Substitutions in a minibinder against a methyltransferase family protein

The target, a methyltransferase family protein: MGYYDDVSNVERYLQMAEGYDGRNLVERLEAYLPLGSSVLELGMGPGKDLDLLREKFTVTGSDTSKVFIERYLKKHPTSDVLLLDALTLKTDRQFDAIYSNKVMHHLRLEQMKVSFQRQQQVLHPNGIALHSFWYGHRIEDLDGLLFYQVTETELEAMVANKFEILEMKRYTEIEENDSLYGIFRCLK

The starting binder, 67 residues long: MTEETREALEGVVAALREQLRVTDDEPMSRYLEILEGFLETDFDGGGVFVMDVPYRARRVLRRAAQQ

The binder's second helix lies against a helical stretch of the target that includes Tyr13, Leu14 and Met16. Its third helix runs past the target's His105 and His106, the hydrophobic Trp134, Leu142 and Ile174, and the acidic Glu140, Glu173 and Glu175. All structures and binding changes here are computed, not measured. Each variant is made from the parent, the best binder so far, and compared with it.

1. Binder Ile34, in the second helix, rests on target Tyr13 and Ala17. Is Ile34 to Leu predicted to be beneficial, detrimental or neutral? Result: Neutral, and the parent stays. Leucine keeps the contact with Tyr13 and loses Ala17. A hydrophobic side chain of the same size seems an adequate replacement in this parent.

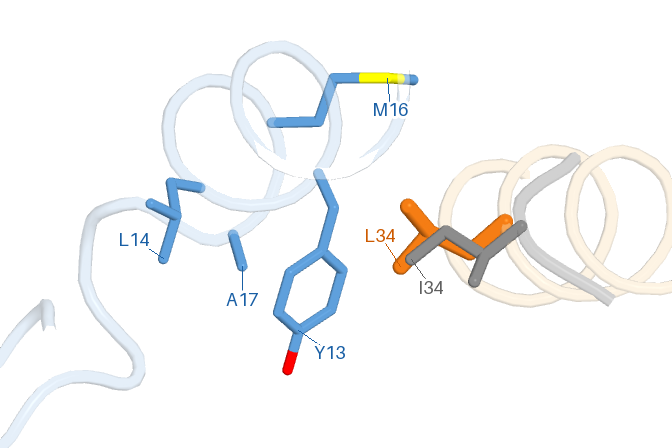
Ile34 to Leu, with the old side chain in gray, the new one in orange, and target Tyr13, Leu14, Met16 and Ala17 in blue. Here and below, any dashes link polar atoms that lie close in one sampled model; the text counts only contacts that most of the models share.

2. Binder Glu33, also in the second helix, lies against target Met16. Does Glu33 to Pro make a stronger predicted binder than the parent? Result: No, a weaker one. Proline makes no lasting target contact. Binder Tyr31 takes over at Met16, while binder Phe43 leaves target Val10. Proline lacks the backbone hydrogen used in helical hydrogen bonds, so it may distort this segment.

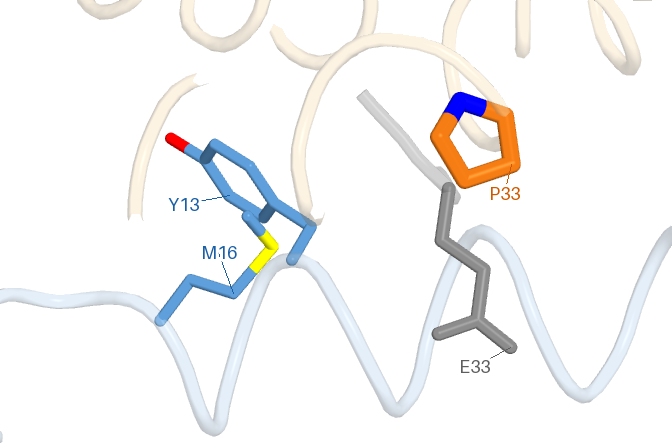
Glu33 to Pro, beside target Tyr13 and Met16.

3. In the binder's third helix, Val53 has no consistent partner, while Arg59 touches target Trp134 and Ile174 and forms salt bridges with Glu140 and Glu175. Should Val53 to Ala with Arg59 to Ala be expected to change binding or leave it intact? Result: Leave it intact, and neither is kept. Binder Ala53 meets target Tyr13, and Ala59 touches target Ile174 and Glu175. The arginine's salt bridges appear dispensable, perhaps because binder Arg62 pairs with the same glutamates, although the two substitutions could be offsetting each other.

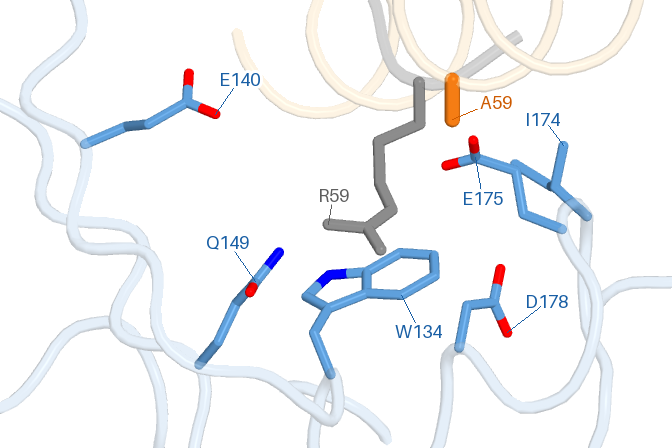
Arg59 to Ala, near target Trp134, Glu140, Ile174 and Glu175.

4. Binder Thr41, in the second helix, grazes target Asp5. Binder Arg63, in the third, rests on target Ile174 and hydrogen bonds to its backbone. Is Thr41 to Met with Arg63 to Met a predicted improvement? Result: No, it is on par, so the parent stands. Met41 reaches target Asp6, Asn9, Val10 and Tyr13, and Met63 touches target Glu175. The added packing may be balanced by the loss of the backbone hydrogen bond and of salt bridges from binder Arg59 and Arg62.

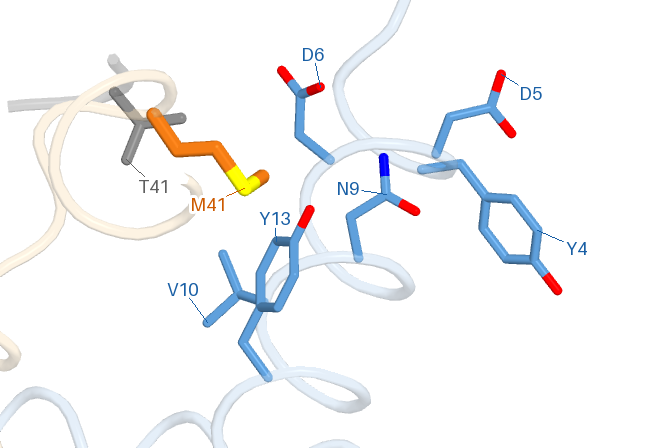
Thr41 to Met, near target Asp5, Asp6, Asn9, Val10 and Tyr13.

5. In the binder's third helix, Val50 makes no regular contact, while Tyr55 sits against target Trp134, Glu140 and Phe147 and hydrogen bonds to Glu140. Is the variant with Val50 to Ile and Tyr55 to Lys predicted to bind more strongly? Result: No, far more weakly. It cannot be placed reliably on the target, so there are no new contacts to interpret. Replacing a ring among aromatic neighbors with a flexible, charged chain is a plausible cause, but neither substitution is tested alone.

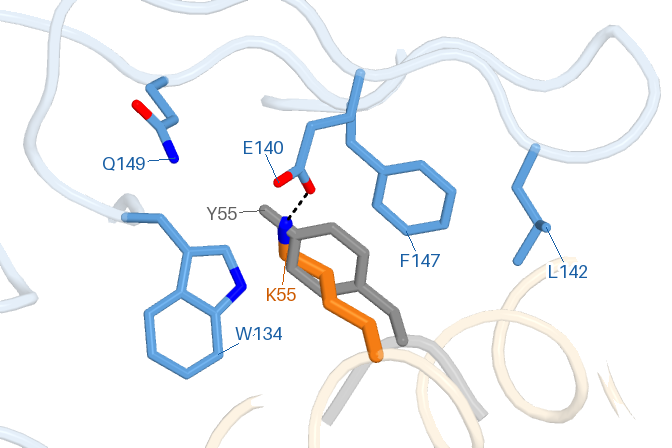
Tyr55 to Lys, near target Trp134, Glu140 and Phe147.

6. Binder Phe43, in the loop between the second and third helices, touches target Val10 and Val67. Should Phe43 to Leu be expected to preserve binding or alter it? Result: Preserve it, and the parent is retained. Leucine holds Val10 but gives up Val67. Elsewhere, binder Glu33 gains a salt bridge with target Arg12, and binder Thr41 meets target Tyr13. A smaller nonpolar side chain apparently suffices here.

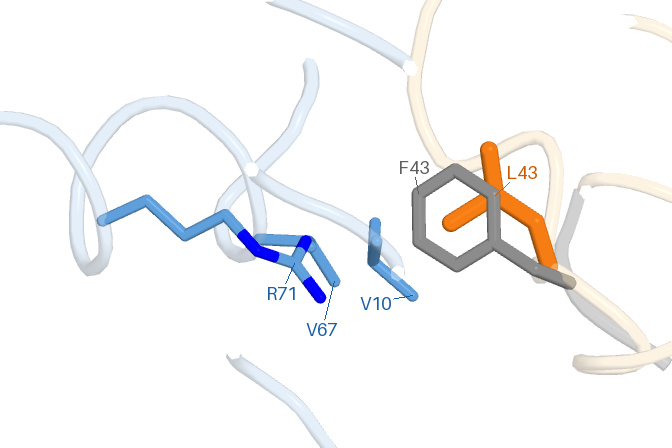
Phe43 to Leu, near target Val10, Val67 and Arg71.

7. Binder Ile34 contacts target Tyr13 and Ala17, and binder Met51, in the third helix, contacts target Leu142 and Leu145. Does Ile34 to Ser with Met51 to Phe improve predicted binding? Result: No, it is a large step backward. No dependable bound arrangement emerges. Serine may remove useful hydrophobic packing, or the rigid phenyl ring may crowd the leucines, and the two effects cannot be separated.

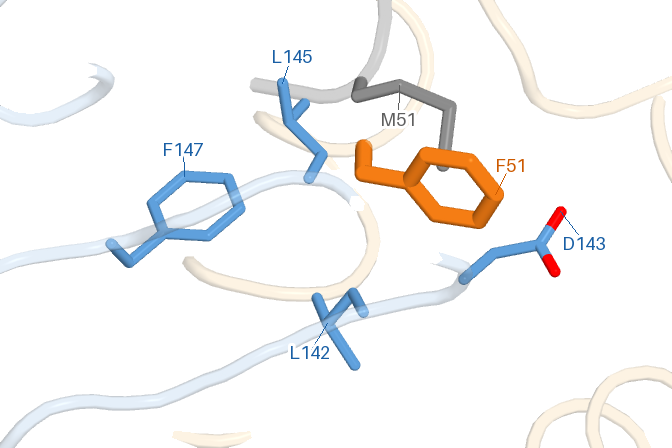
Met51 to Phe, near target Leu142, Asp143, Leu145 and Phe147.

8. Binder Phe38, in the second helix, leans on target Leu14, while binder Arg59 spans target Trp134, Ile174, Glu140 and Glu175. Which prediction fits Phe38 to Val with Arg59 to Thr: beneficial, detrimental or neutral? Result: Detrimental. Val38 touches target Tyr13 instead of Leu14, and Thr59 touches target Ile174 and Glu175 without salt bridges. Binder Tyr55 also trades its hydrogen bond to target Glu140 for one to Gln149. Since Arg59 is removed without net cost in variant 3, the lost Leu14 contact is a reasonable suspect, though both new residues are also β-branched and less suited to helices.

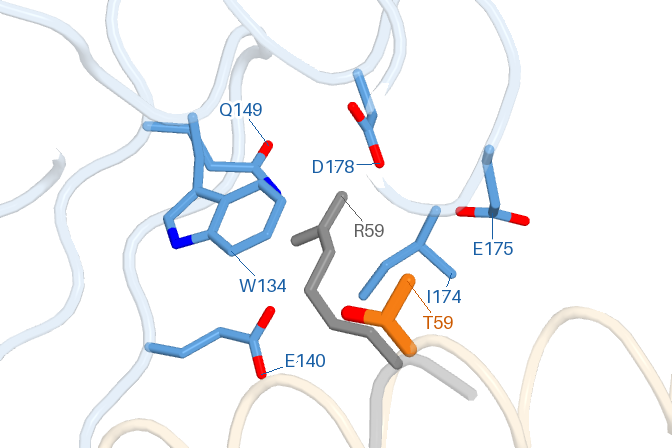
Arg59 to Thr, near target Trp134, Glu140, Ile174 and Glu175.

9. Binder Phe49, early in the third helix, sits against target Pro46 and Phe68. Is the Phe49 to Met variant a stronger predicted binder? Result: No, it is equivalent and is not adopted. Methionine retains Phe68 but not Pro46, suggesting that a flexible hydrophobic chain can do much of the ring's work.

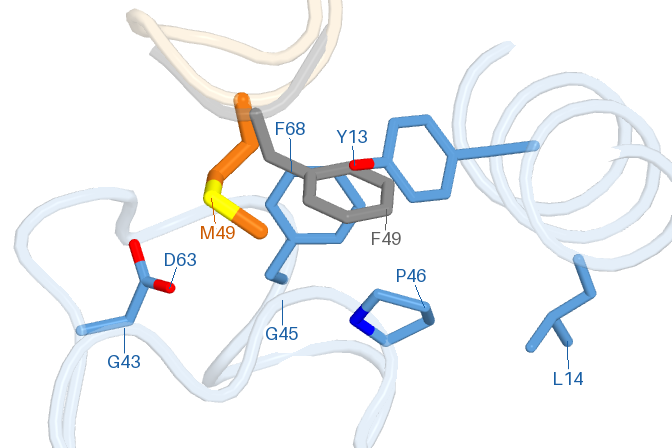
Phe49 to Met, near target Leu14, Pro46 and Phe68.

10. In the binder's loop, Phe43 lies on target Val10 and Val67. Is Phe43 to Tyr expected to leave binding intact or change it? Result: Change it, for the worse. Tyrosine leaves both valines for target Tyr4. Farther away, binder Arg58 loses its hydrogen bond to the backbone of target Asp141, and binder Arg59 its salt bridge with target Glu140. Given that leucine is tolerated, the added hydroxyl probably fits this nonpolar patch poorly.

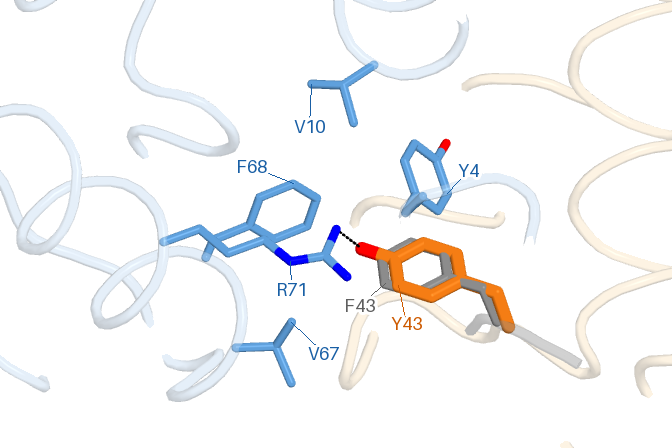
Phe43 to Tyr, near target Tyr4, Val10 and Val67.

11. At opposite ends of the binder's third helix, Val48 contacts target His106 and Gln66 just brushes target Glu175. Is Val48 to Ala with Gln66 to Met a predicted advance on the parent? Result: No, it is about level, and neither is carried forward. Alanine still reaches His106, and methionine remains at the fringe of Glu175. Binder Asp52 loses its hydrogen bond to His106 without evident cost. A small side chain seems to be enough at position 48.

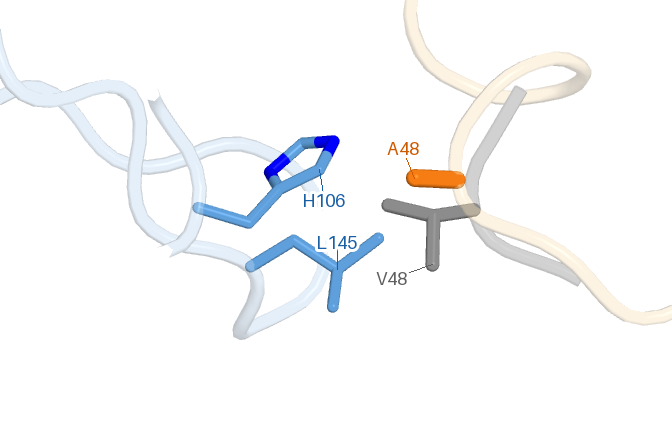
Val48 to Ala, beside target His106 and Leu145.

12. The parent's Phe49 rests on target Pro46 and Phe68. Is the computed effect of Phe49 to Tyr beneficial, detrimental or neutral? Result: Beneficial, and this variant becomes the parent. Tyrosine keeps both contacts and adds target Leu14, so the longer aromatic side chain probably fills the site better than phenylalanine or methionine. No hydrogen bond from its hydroxyl to the target is evident. Binder Glu33 also pairs with target Arg12, although that salt bridge appears in variant 6 without a net gain.

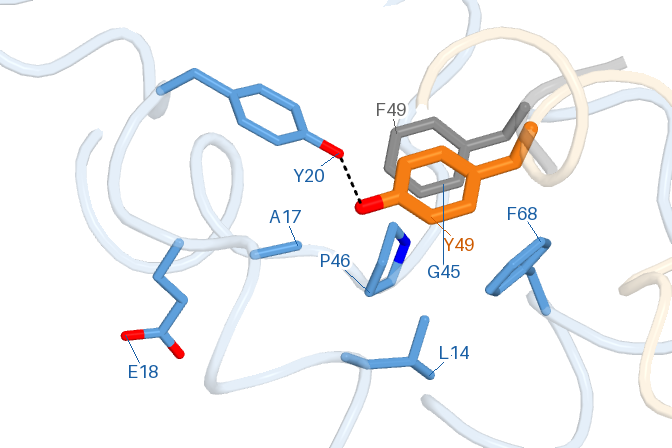
Phe49 to Tyr, near target Leu14, Pro46 and Phe68.

13. In the parent carrying Tyr49, binder Ile34 touches target Met16 and Ala17. Does Ile34 to Leu give a stronger predicted binder in this setting? Result: No, a weaker one. Leucine contacts target Arg12, Tyr13 and Met16, while binder Glu33 loses Arg12 and Met16 and binder Phe38 loses Tyr13. It seems to displace its neighbors from their partners, which could explain why a substitution that is neutral in variant 1 now carries a cost.

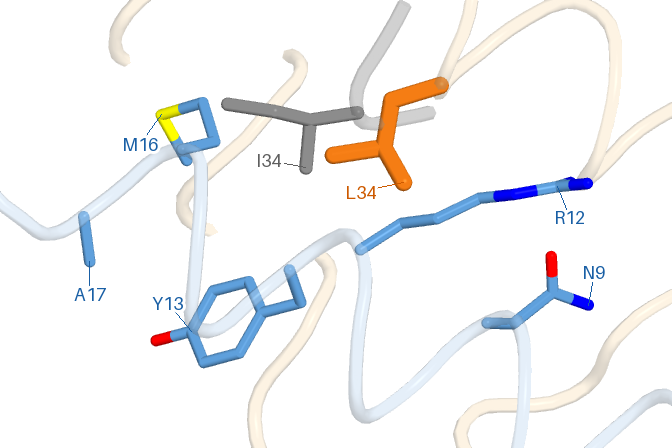
Ile34 to Leu, near target Arg12, Tyr13, Met16 and Ala17.

14. Binder Gly37, in the second helix, skims target Tyr13. Binder Arg56, in the third, lies on target Trp134 and Ile174 and pairs with Glu173, close to the like-charged Lys102. Should Gly37 to Asp with Arg56 to Asn be expected to maintain binding or change it? Result: Change it, much for the worse. Asp37 forms a salt bridge with target Arg12, but Asn56 keeps only target Ile174. The binder shifts, separating its Ala8, Phe38 and Thr41 from target Asp143, Leu14 and Val10, respectively. Either losing the arginine's reach or adding a side chain at the glycine could be responsible.

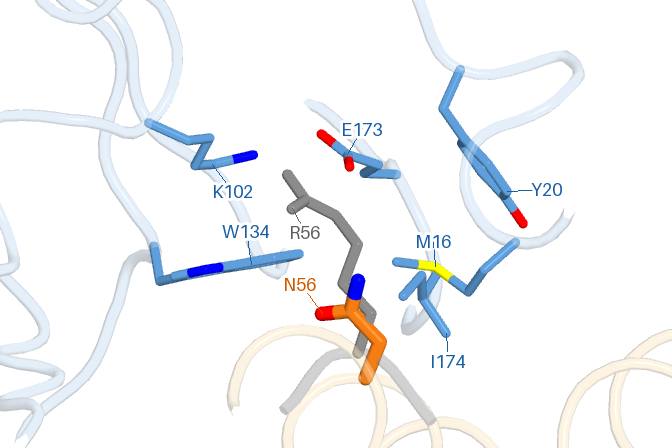
Arg56 to Asn, near target Lys102, Trp134, Glu173 and Ile174.

15. Binder Phe38 now contacts target Tyr13 and Leu14, and binder Arg59 still engages target Trp134, Ile174, Glu140 and Glu175. Is Phe38 to Tyr with Arg59 to Asn a predicted improvement? Result: No, it is a step backward. Tyr38 keeps only target Tyr13, and Asn59 exchanges the arginine's contacts for a hydrogen bond to target Arg138. Binder Asp52 also loses its hydrogen bonds to target His105 and His106. As in variant 8, position 38 lets go of Leu14, which may matter, but its effect is not isolated.

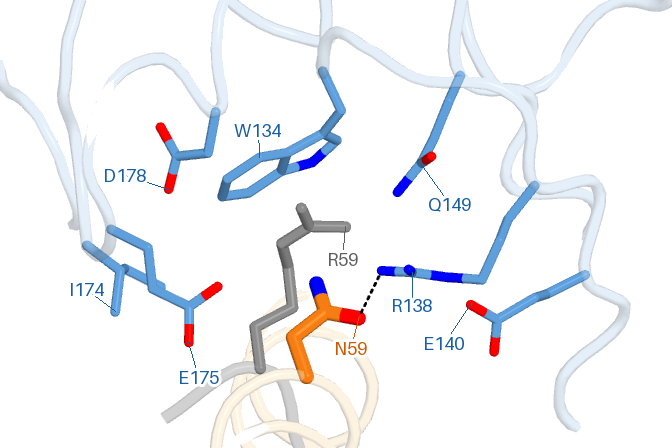
Arg59 to Asn, near target Trp134, Arg138, Glu140 and Glu175.

16. In the binder's third helix, Met51 touches target Leu142, Asp143 and Leu145, and Pro54 touches target Leu142. Is Met51 to Ile with Pro54 to Ala predicted to be beneficial, detrimental or neutral? Result: Beneficial, and both are kept. Isoleucine retains methionine's contacts and adds target Phe147, while alanine scarcely reaches Leu142. The gain may come from snugger hydrophobic packing, from a more regular helix without proline, or from both.

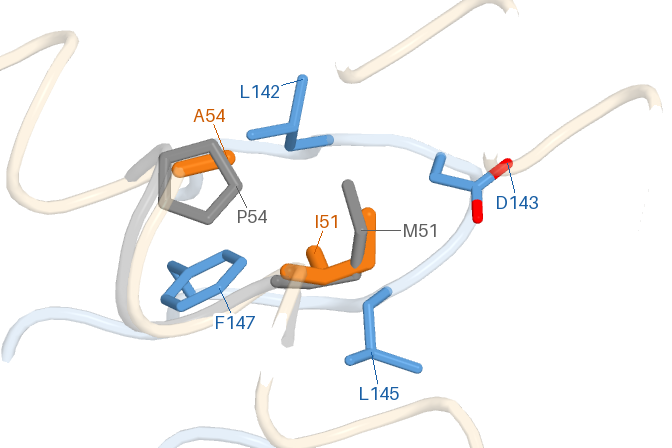
Met51 to Ile and Pro54 to Ala, near target Leu142, Asp143, Leu145 and Phe147.

The best design overall combines Phe49 to Tyr, Met51 to Ile and Pro54 to Ala. It is predicted to bind far better than the starting binder, and its interface is modelled with confidence.

Its sequence: MTEETREALEGVVAALREQLRVTDDEPMSRYLEILEGFLETDFDGGGVYVIDVAYRARRVLRRAAQQ

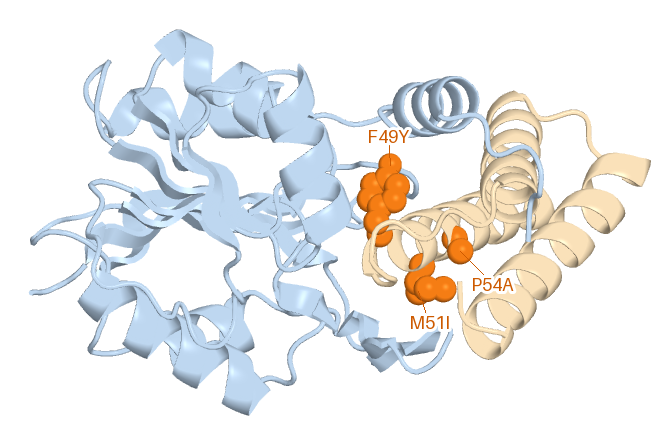
The final complex, with the target in pale blue, the binder in pale orange, and side chains that differ from the start as orange spheres.

What does this target want from a binder? The predictions favor a third helix with tyrosine at 49 against target Leu14, Pro46 and Phe68, and isoleucine at 51 against target Leu142, Leu145 and Phe147, together with alanine at 54. They support keeping the binder's aromatic Tyr55 and long, basic Arg56 beside target Trp134, though that evidence comes from paired substitutions. Binder Asp52 hydrogen bonds to the target's histidines, and arginines at 59 and 62 meet its glutamates, with Arg59 apparently replaceable.

In the binder's second helix and the following loop, the predictions favor hydrophobic side chains: isoleucine at 34, probably phenylalanine at 38, and phenylalanine or leucine at 43. They argue against proline at 33, tyrosine at 43, and leucine at 34 once Tyr49 is present. The largest predicted losses come from pairing Ile50 with Lys55, Ser34 with Phe51, or Asp37 with Asn56 in the binder.